Shaping a minibinder against a YbaK domain protein

The starting design is a 65-residue minibinder with three helices. It rests its first helix, the following loop and part of its second helix against the target, a YbaK/aminoacyl-tRNA synthetase-associated domain-containing protein. All structures and changes in binding described here are predicted, not measured.

Target: MNTQDLYENNIKLLKSLNVQFKECTSEPVLSYETAEKVRKEFGLTGTESKSLFLKAKDGKYYMFVSVEGKRADFEKIKDKLGVKISVASQEELKSQTGCEPYCAIPFGYPKEITILIDPEIYNQQKFIFSPGPTEKTIEIAGKDVEIIFSALPNNKIRL

Starting design: HPPATPETVRAFADYVAWLLEQAPMSDEDVDDLIENMYREHLSIYGDRPASDELRRRMRALKAAR

The predicted pose of the binder on its target:
């Protein structure tokens, strides 16, 4: 799986669910500074997603999905899972999900990856995320976030 | 191995700084992160002096939090 496959999975899902989306093409977004520039250039007013790829001591992989500006609570995640976790390597991110290094995405990767959902993602007026390729940014209405996540084949754990 | 540069070391260190800002972690969790990042950088670049420098920077970041 590569970023093109992730992109196709994202677009196919959005279209199959009849979710309206704004898709922007830009220079590669490899920093928060560039992400801010893209939001300003394209008039995006939504909340940026934040994803963190985690590995549990038992060998399972988790994608933590939240919003920019909210800190990840490792202790809460450990308590919820009942197992020690660590940040997965960038090589593991790419091999397990197809994401580019440092560019974890909220969905579109294989169903074997369990999603740890910060419910704050459901409280946004608009939601901004990457569909895989670093040159692409998508914005959707906040009301559609739960529709998307409910339809994913991945196991989901609400934090 | 691609060459390690000051830029590759800085990119890894910047990511660690970002993680420490985004996620409160215990000393043990941070030590695991540092070891994993060290090993990953060394695996990619094969450059022990550069990877040792990265480790020193990450340890400084841990101490400064």
């Amino acid at each position: 799986m590569n970023t093109q496959d992730l992109y196709e999975n994202n677009i196919k899902l959005l279209k199959s669910l009849n979710v309206q989306f704004k898709e922007c093409t830009s220079e590669p977004v490899l920093s928060y500074e560039t992400a801010e520039k893209v939001r300003k250039e394209f008039g995006l007013t939504g909340t940026e997603s934040k994803s963190l790829f985690l590995k549990a001591k038992d060998g399972k992989y988790y994608m933590f999905v939240s919003v920019e500006g909210k800190r990840a609570d490792f202790e809460k995640i450990k308590d919820k899972l009942g197992v020690k976790i660590s940040v997965a390597s960038q090589e593991e991110l790419k091999s397990q999900t197809g994401c580019e290094p440092y560019c974890a995405i909220p969905f579109g990767y294989p169903k074997e990856i369990t999603i740890l959902i910060d419910p704050e993602i459901y409280n946004q007026q608009k939601f901004i995320f990457s569909p895989g390729p670093t040159e692409k940014t998508i914005e959707i209405a906040g009301k559609d976030v739960e529709i998307i996540f409910s339809a994913l084949p991945n196991n989901k754990i609400r934090l | 191995h691609p060459p390690a540069t000051p830029e590759t070391v800085r990119a890894f260190a910047d990511y660690v700084a970002w993680l420490l800002e985004q996620a409160p972690m215990s000393d043990e969790d941070v030590d695991d992160l540092i070891e994993n990042m060290y090993r990953e950088h060394l695996s990619i670049y094969g450059d022990r002096p550069a990877s040792d420098e990265l480790r020193r920077r990450m340890r400084a970041l841990k101490a400064a939090r």

On the binder's first helix, Y15 hydrogen-bonds to target Q90 and lies against target Y102, W18 hydrogen-bonds to target Y32, and L19 covers target L52 and V87. Binder Q22 bonds to target K50 and pairs its backbone with target A72. The binder's loop, A23 to M25, lies across target R71, A72 and F74. Its second helix offers acidic side chains to target K78 and K84, while its E40 bonds to the backbone of target Q90 and E91. Each round mutates the best binder so far, called the template.

What does Y15V + M25Y do to this design? Predicted affinity falls sharply, and no reliable pose emerges. Valine has neither the ring nor the hydroxyl that binder Y15 presents to target Q90 and Y102, and tyrosine puts a rigid ring where flexible M25 meets target F74. Either change could be responsible.

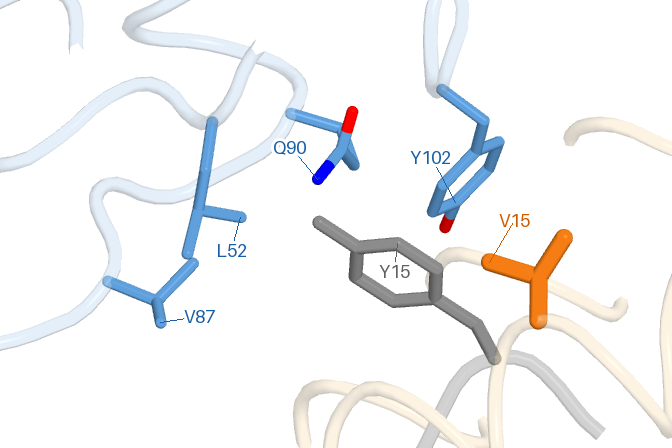
Y15V beside target L52, V87, Q90 and Y102, with the old side chain gray, the new one orange and target residues blue. Only one of the repeated predictions is pictured each time, with dashes for its possible hydrogen bonds; only those that persist from model to model count as bonds in the text.

How does Q22M + E28D fare? It ranks higher and becomes the template. Binder M22 trades the hydrogen bond to target K50 for packing against it, keeping the backbone pairing with target A72. On the second helix, the shorter D28 gives up a salt bridge to target K84. That bridge appears dispensable, but the contacts do not clearly explain the gain.

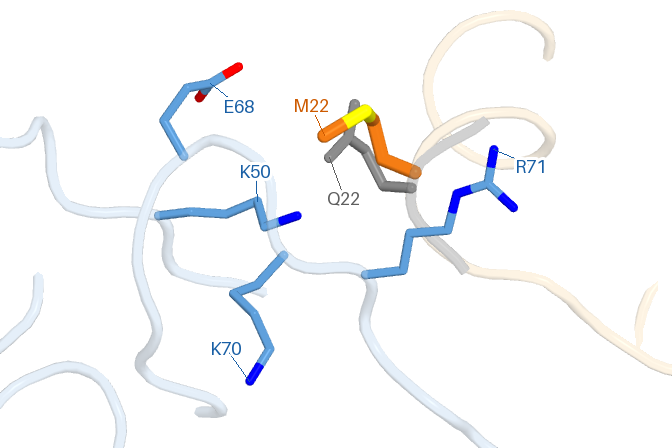
Q22M with target K50, K70 and R71.

What follows from A23I + E40S? Predicted affinity is much lower, with no dependable pose. Isoleucine adds branched bulk where binder A23 sits against target F74. Serine is probably too short to reach the backbone of target Q90 and E91 as glutamate does.

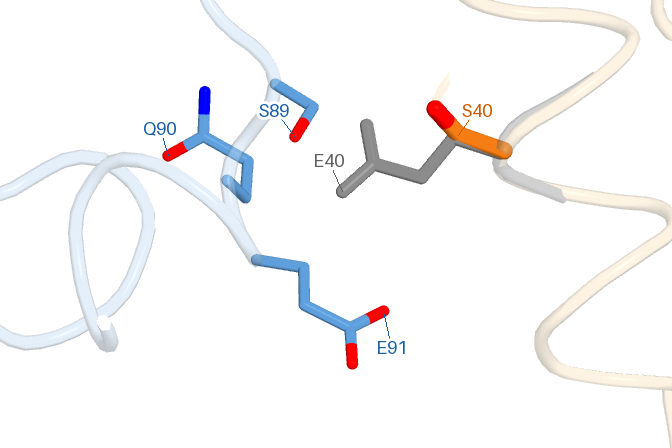
E40S laid onto the template's pose, near target S89, Q90 and E91.

And M22Q + D29E? The variant ranks far lower, and the model cannot place it with confidence. Glutamine at 22 is compatible with the starting pose, so suspicion leans toward the longer acid at binder position 29, where aspartate bridges to target K78 but also lies near the like-charged target E75.

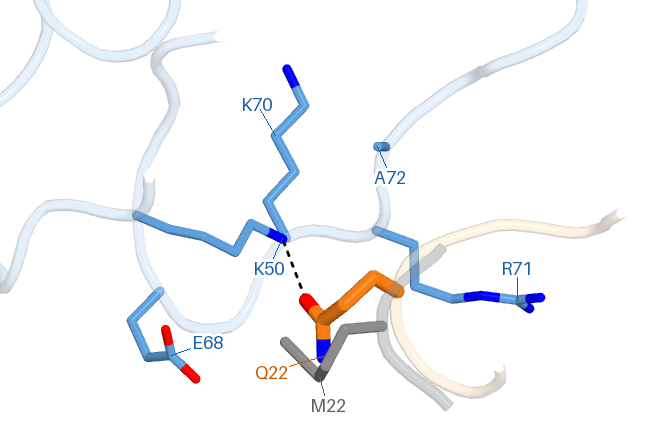
M22Q among target K50, R71 and A72.

Where does W18V + E40H lead? Predicted affinity drops steeply, and the pose is uncertain. Valine removes the broad ring and the hydrogen bond that binder W18 offers target Y32. Histidine replaces the carboxylate that accepts hydrogen bonds from the target backbone at Q90 and E91, so both ends of the interface may suffer.

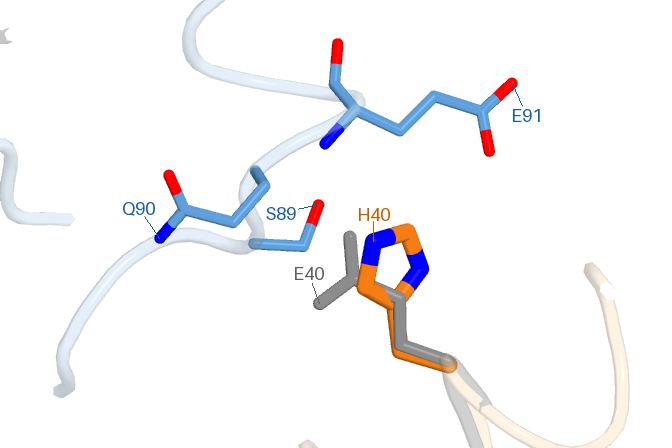
E40H placed on the template's pose beside target S89, Q90 and E91.

What happens with P24I + D32E? Predicted affinity rises greatly, and this is the new template. Binder P24 simply rests on target R71, whereas I24 lies against target R71 and D73 and forms backbone hydrogen bonds with target A72 and F74. Unlike proline, isoleucine has a backbone NH to donate, which plausibly lets the loop pair with the target like a short strand. Binder L20 and A23 also gain backbone bonds to target R71, while E32 keeps the salt bridge to target K84. The new contacts point to the loop, although neither mutation is tested alone.

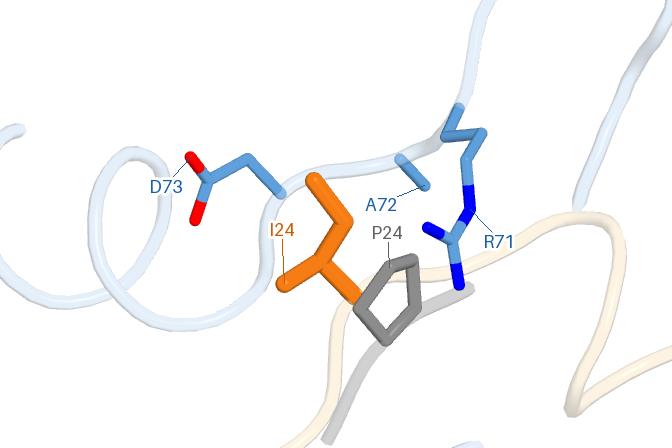
P24I against target R71, A72 and D73.

What comes of V16F + M22Q + H41Y + A63R? It ranks higher, and the template takes on all four. Binder Q22 replaces methionine's packing with hydrogen bonds to target Y32 and K50, a good use of an amide between polar partners. Positions 16, 41 and 63, one on each binder helix, make no lasting target contact before or after. They might act through the binder's fold, so Q22 cannot take sole credit.

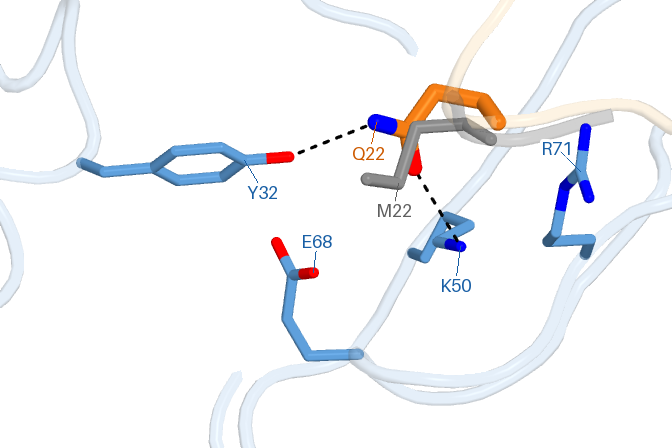
M22Q with target Y32, K50 and R71.

How does Y15S + A23D compare? Predicted affinity is far lower. Binder S15 still touches target Y102 but loses target Q90. D23 gains a salt bridge to target R71, yet gives up alanine's backbone bond to that residue and its packing on target A72 and F74. Binder L20 loses its bond to R71 too. One new charge pair seems poor payment for these losses.

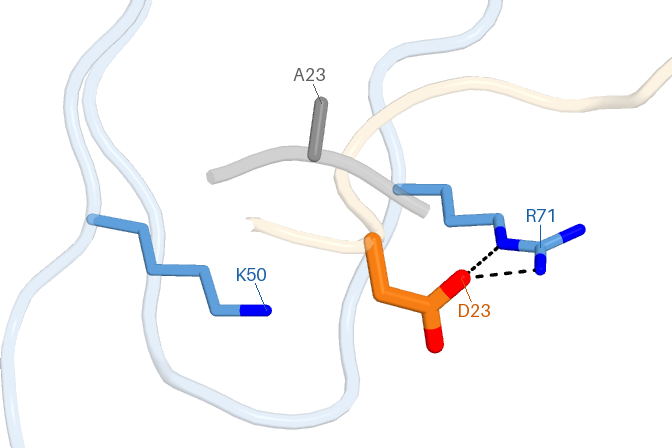
A23D near target K50 and R71, with the template laid onto the new pose.

What about A23Q + N36S? This pair ranks well below the template. Binder Q23 reaches target L52 and F74, but the backbone bonds from binder positions 20 and 23 to target R71 disappear, and binder L19 leaves target V87. N36, on the second helix, only grazes target S86, and serine makes no steady contact. The likelier cause is the longer side chain at 23 displacing the loop.

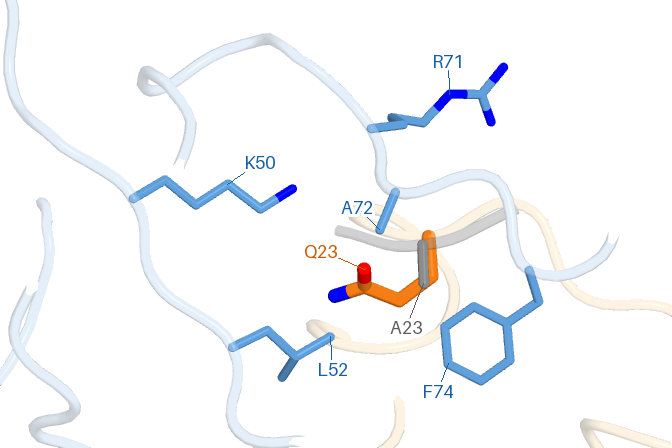
A23Q among target K50, L52, R71, A72 and F74.

What is the effect of I24L + M25H + N36D + E40S? Predicted affinity falls a long way, and no trustworthy pose remains. The binder's loop loses isoleucine's shape beside target R71 and D73 and gains a polar ring beside target F74. Its second helix gains a charge near target S86 and loses the glutamate that bonds to target Q90. These effects cannot be separated.

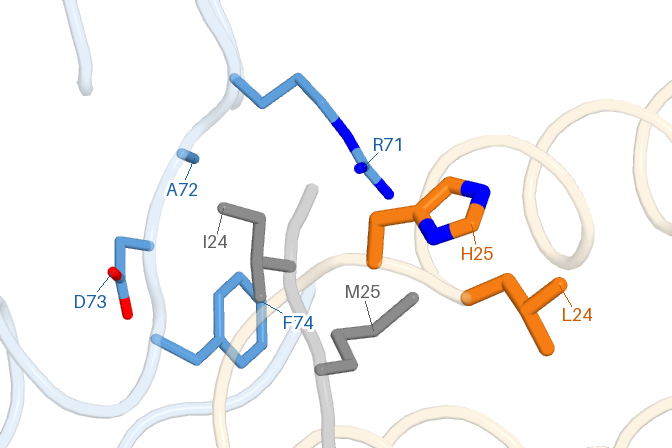
I24L and M25H laid onto the template's pose, by target R71, A72, D73 and F74.

How does the binder respond to W18V + L19F + A23W + E40N? It ranks much lower. Binder W23 spreads over target K50, L52, F64, A72 and F74, and N40 bonds to target E91 and Y102. However, position 23 loses its backbone bond to target R71, V18 cannot bond to target Y32, F19 moves from target V87 to L52, and binder Y15 lets go of target Q90. The added bulk may shift the first helix off its seat.

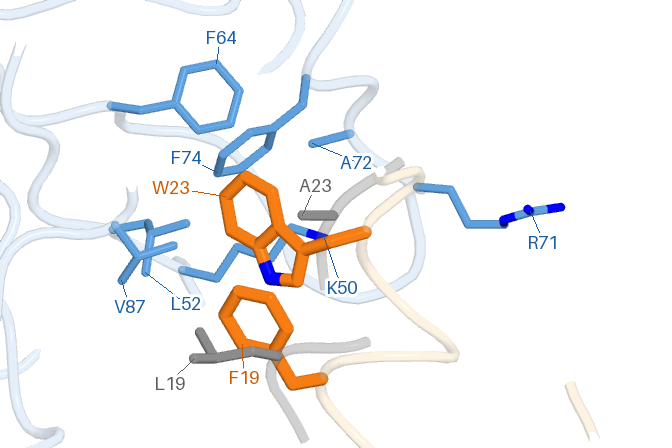
A23W and L19F with target K50, L52, F64, F74 and V87.

What does I24V + D29P bring? A large drop in predicted affinity, with no settled pose. Valine trims the binder side chain lying on target R71 and D73. Proline replaces binder D29, which now rests against target F74, and its missing NH could distort the start of the second helix.

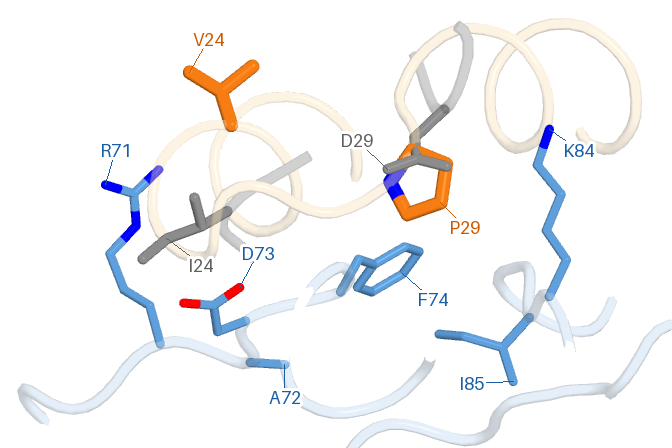
I24V and D29P on the template's pose, near target R71, D73, F74 and K84.

How does L19E + L20A + D29N + N36Y turn out? Predicted affinity is again far lower. Binder E19 puts a charge against the nonpolar target V87, which is probably costly. A20 loses the backbone bond to target R71, N29 only brushes target F74, and Y36 finds no steady partner. Binder Y15 also loses target Q90, and E21 its backbone bond to target R71.

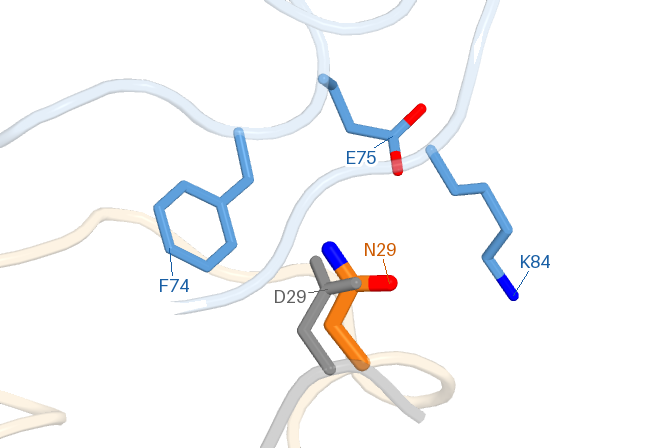
D29N beside target F74, E75 and K84.

And F12Y + I24G? The design ranks far lower. Position 12, on the binder's first helix, just skims target Y102 with either ring. G24 keeps the backbone bonds to target A72 and F74 but has no side chain to lay on target R71 and D73. This suggests that pairing alone is not enough, and that isoleucine adds useful packing and stiffness.

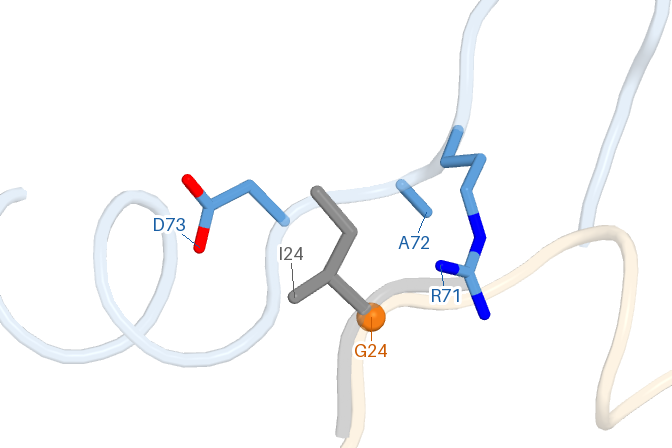
I24G next to target R71, A72 and D73.

What results from L20E + E21L + I24V + D29P? Predicted affinity falls steeply, and the pose is unreliable. Binder L20 and E21 both bond to target R71 through their backbones, so new side chains need not break those bonds directly. I24V + D29P already gives a large loss by itself, leaving the effect of the other two unknown.

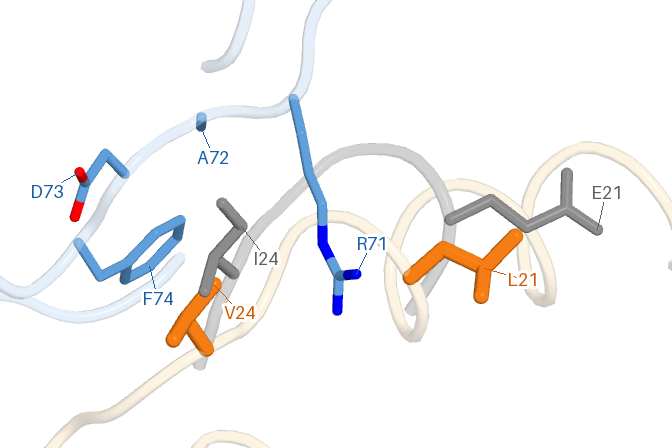
I24V and E21L with target R71, A72, D73 and F74.

Where does L19F + E40Y land? It ranks lower, though by less than the other losing variants. Binder F19 extends from target V87 to L52 and Y102. Y40 lies against target Q90 and E91 but lacks glutamate's hydrogen bond to the target backbone. Binder Y15 loses target Q90 as well, so the new rings seem to gain surface at the expense of specific bonds.

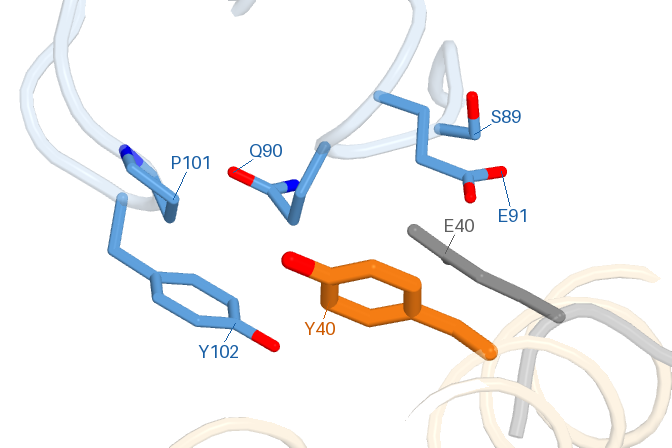
E40Y near target S89, Q90, E91 and Y102.

What does L19Q + Q22M + A23Y + E32Q do? Predicted affinity is much lower. Binder Y23 contacts target K50, L52, F64, A72 and F74 while keeping its backbone bond to target R71. But the polar Q19 hardly meets target V87, M22 loses the side-chain bonds to target Y32 and K50, and binder Y15 again parts from target Q90. Position 32 touches the target only lightly either way. A well-packed ring at 23 evidently does not rescue this combination.

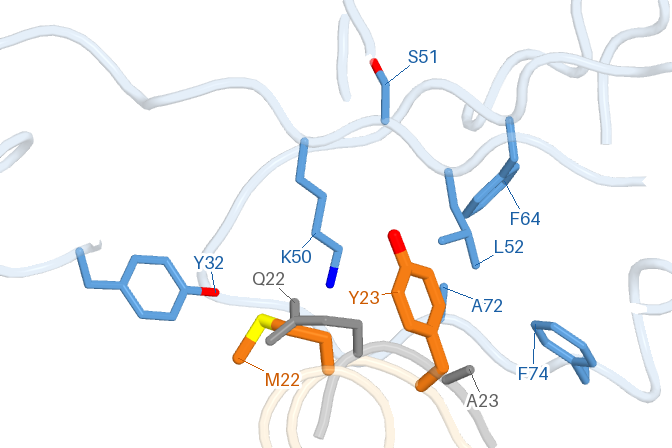
A23Y and Q22M among target Y32, K50, L52, F64 and F74.

The best design overall comes from the seventh round. It carries V16F + P24I + E28D + D32E + H41Y + A63R, with glutamine restored at 22. It ranks far higher than the start, and its interface is predicted with confidence.

Final design: HPPATPETVRAFADYFAWLLEQAIMSDDDVDELIENMYREYLSIYGDRPASDELRRRMRALKRAR

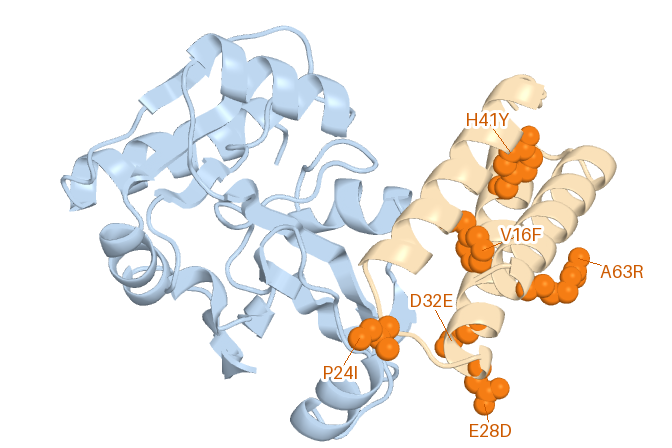
The final complex, with the target pale blue, the binder pale orange and side chains that differ from the start as orange spheres.

The predictions favor a binder whose backbone, from positions 20 to 24, hydrogen-bonds along target R71, A72 and F74. In that stretch they favor a small alanine at 23 and isoleucine at 24, followed by M25 and D29 against target F74. Position 22 accepts glutamine or methionine, with glutamine bonding to target Y32 and K50 in the best design. Around this core they favor binder Y15 for target Q90 and Y102, W18 for target Y32, nonpolar leucines at 19 and 33 for target V87, and E40 for the backbone of target Q90.

The predictions disfavor larger or charged residues at binder position 23, glycine or proline at 24, polar residues at 19, and replacements for Y15, W18, D29 or E40. Because mutations always come in groups, these are patterns rather than isolated effects. Extra surface contact repeatedly fails to raise predicted affinity when the existing hydrogen bonds to target R71 or Q90 are lost.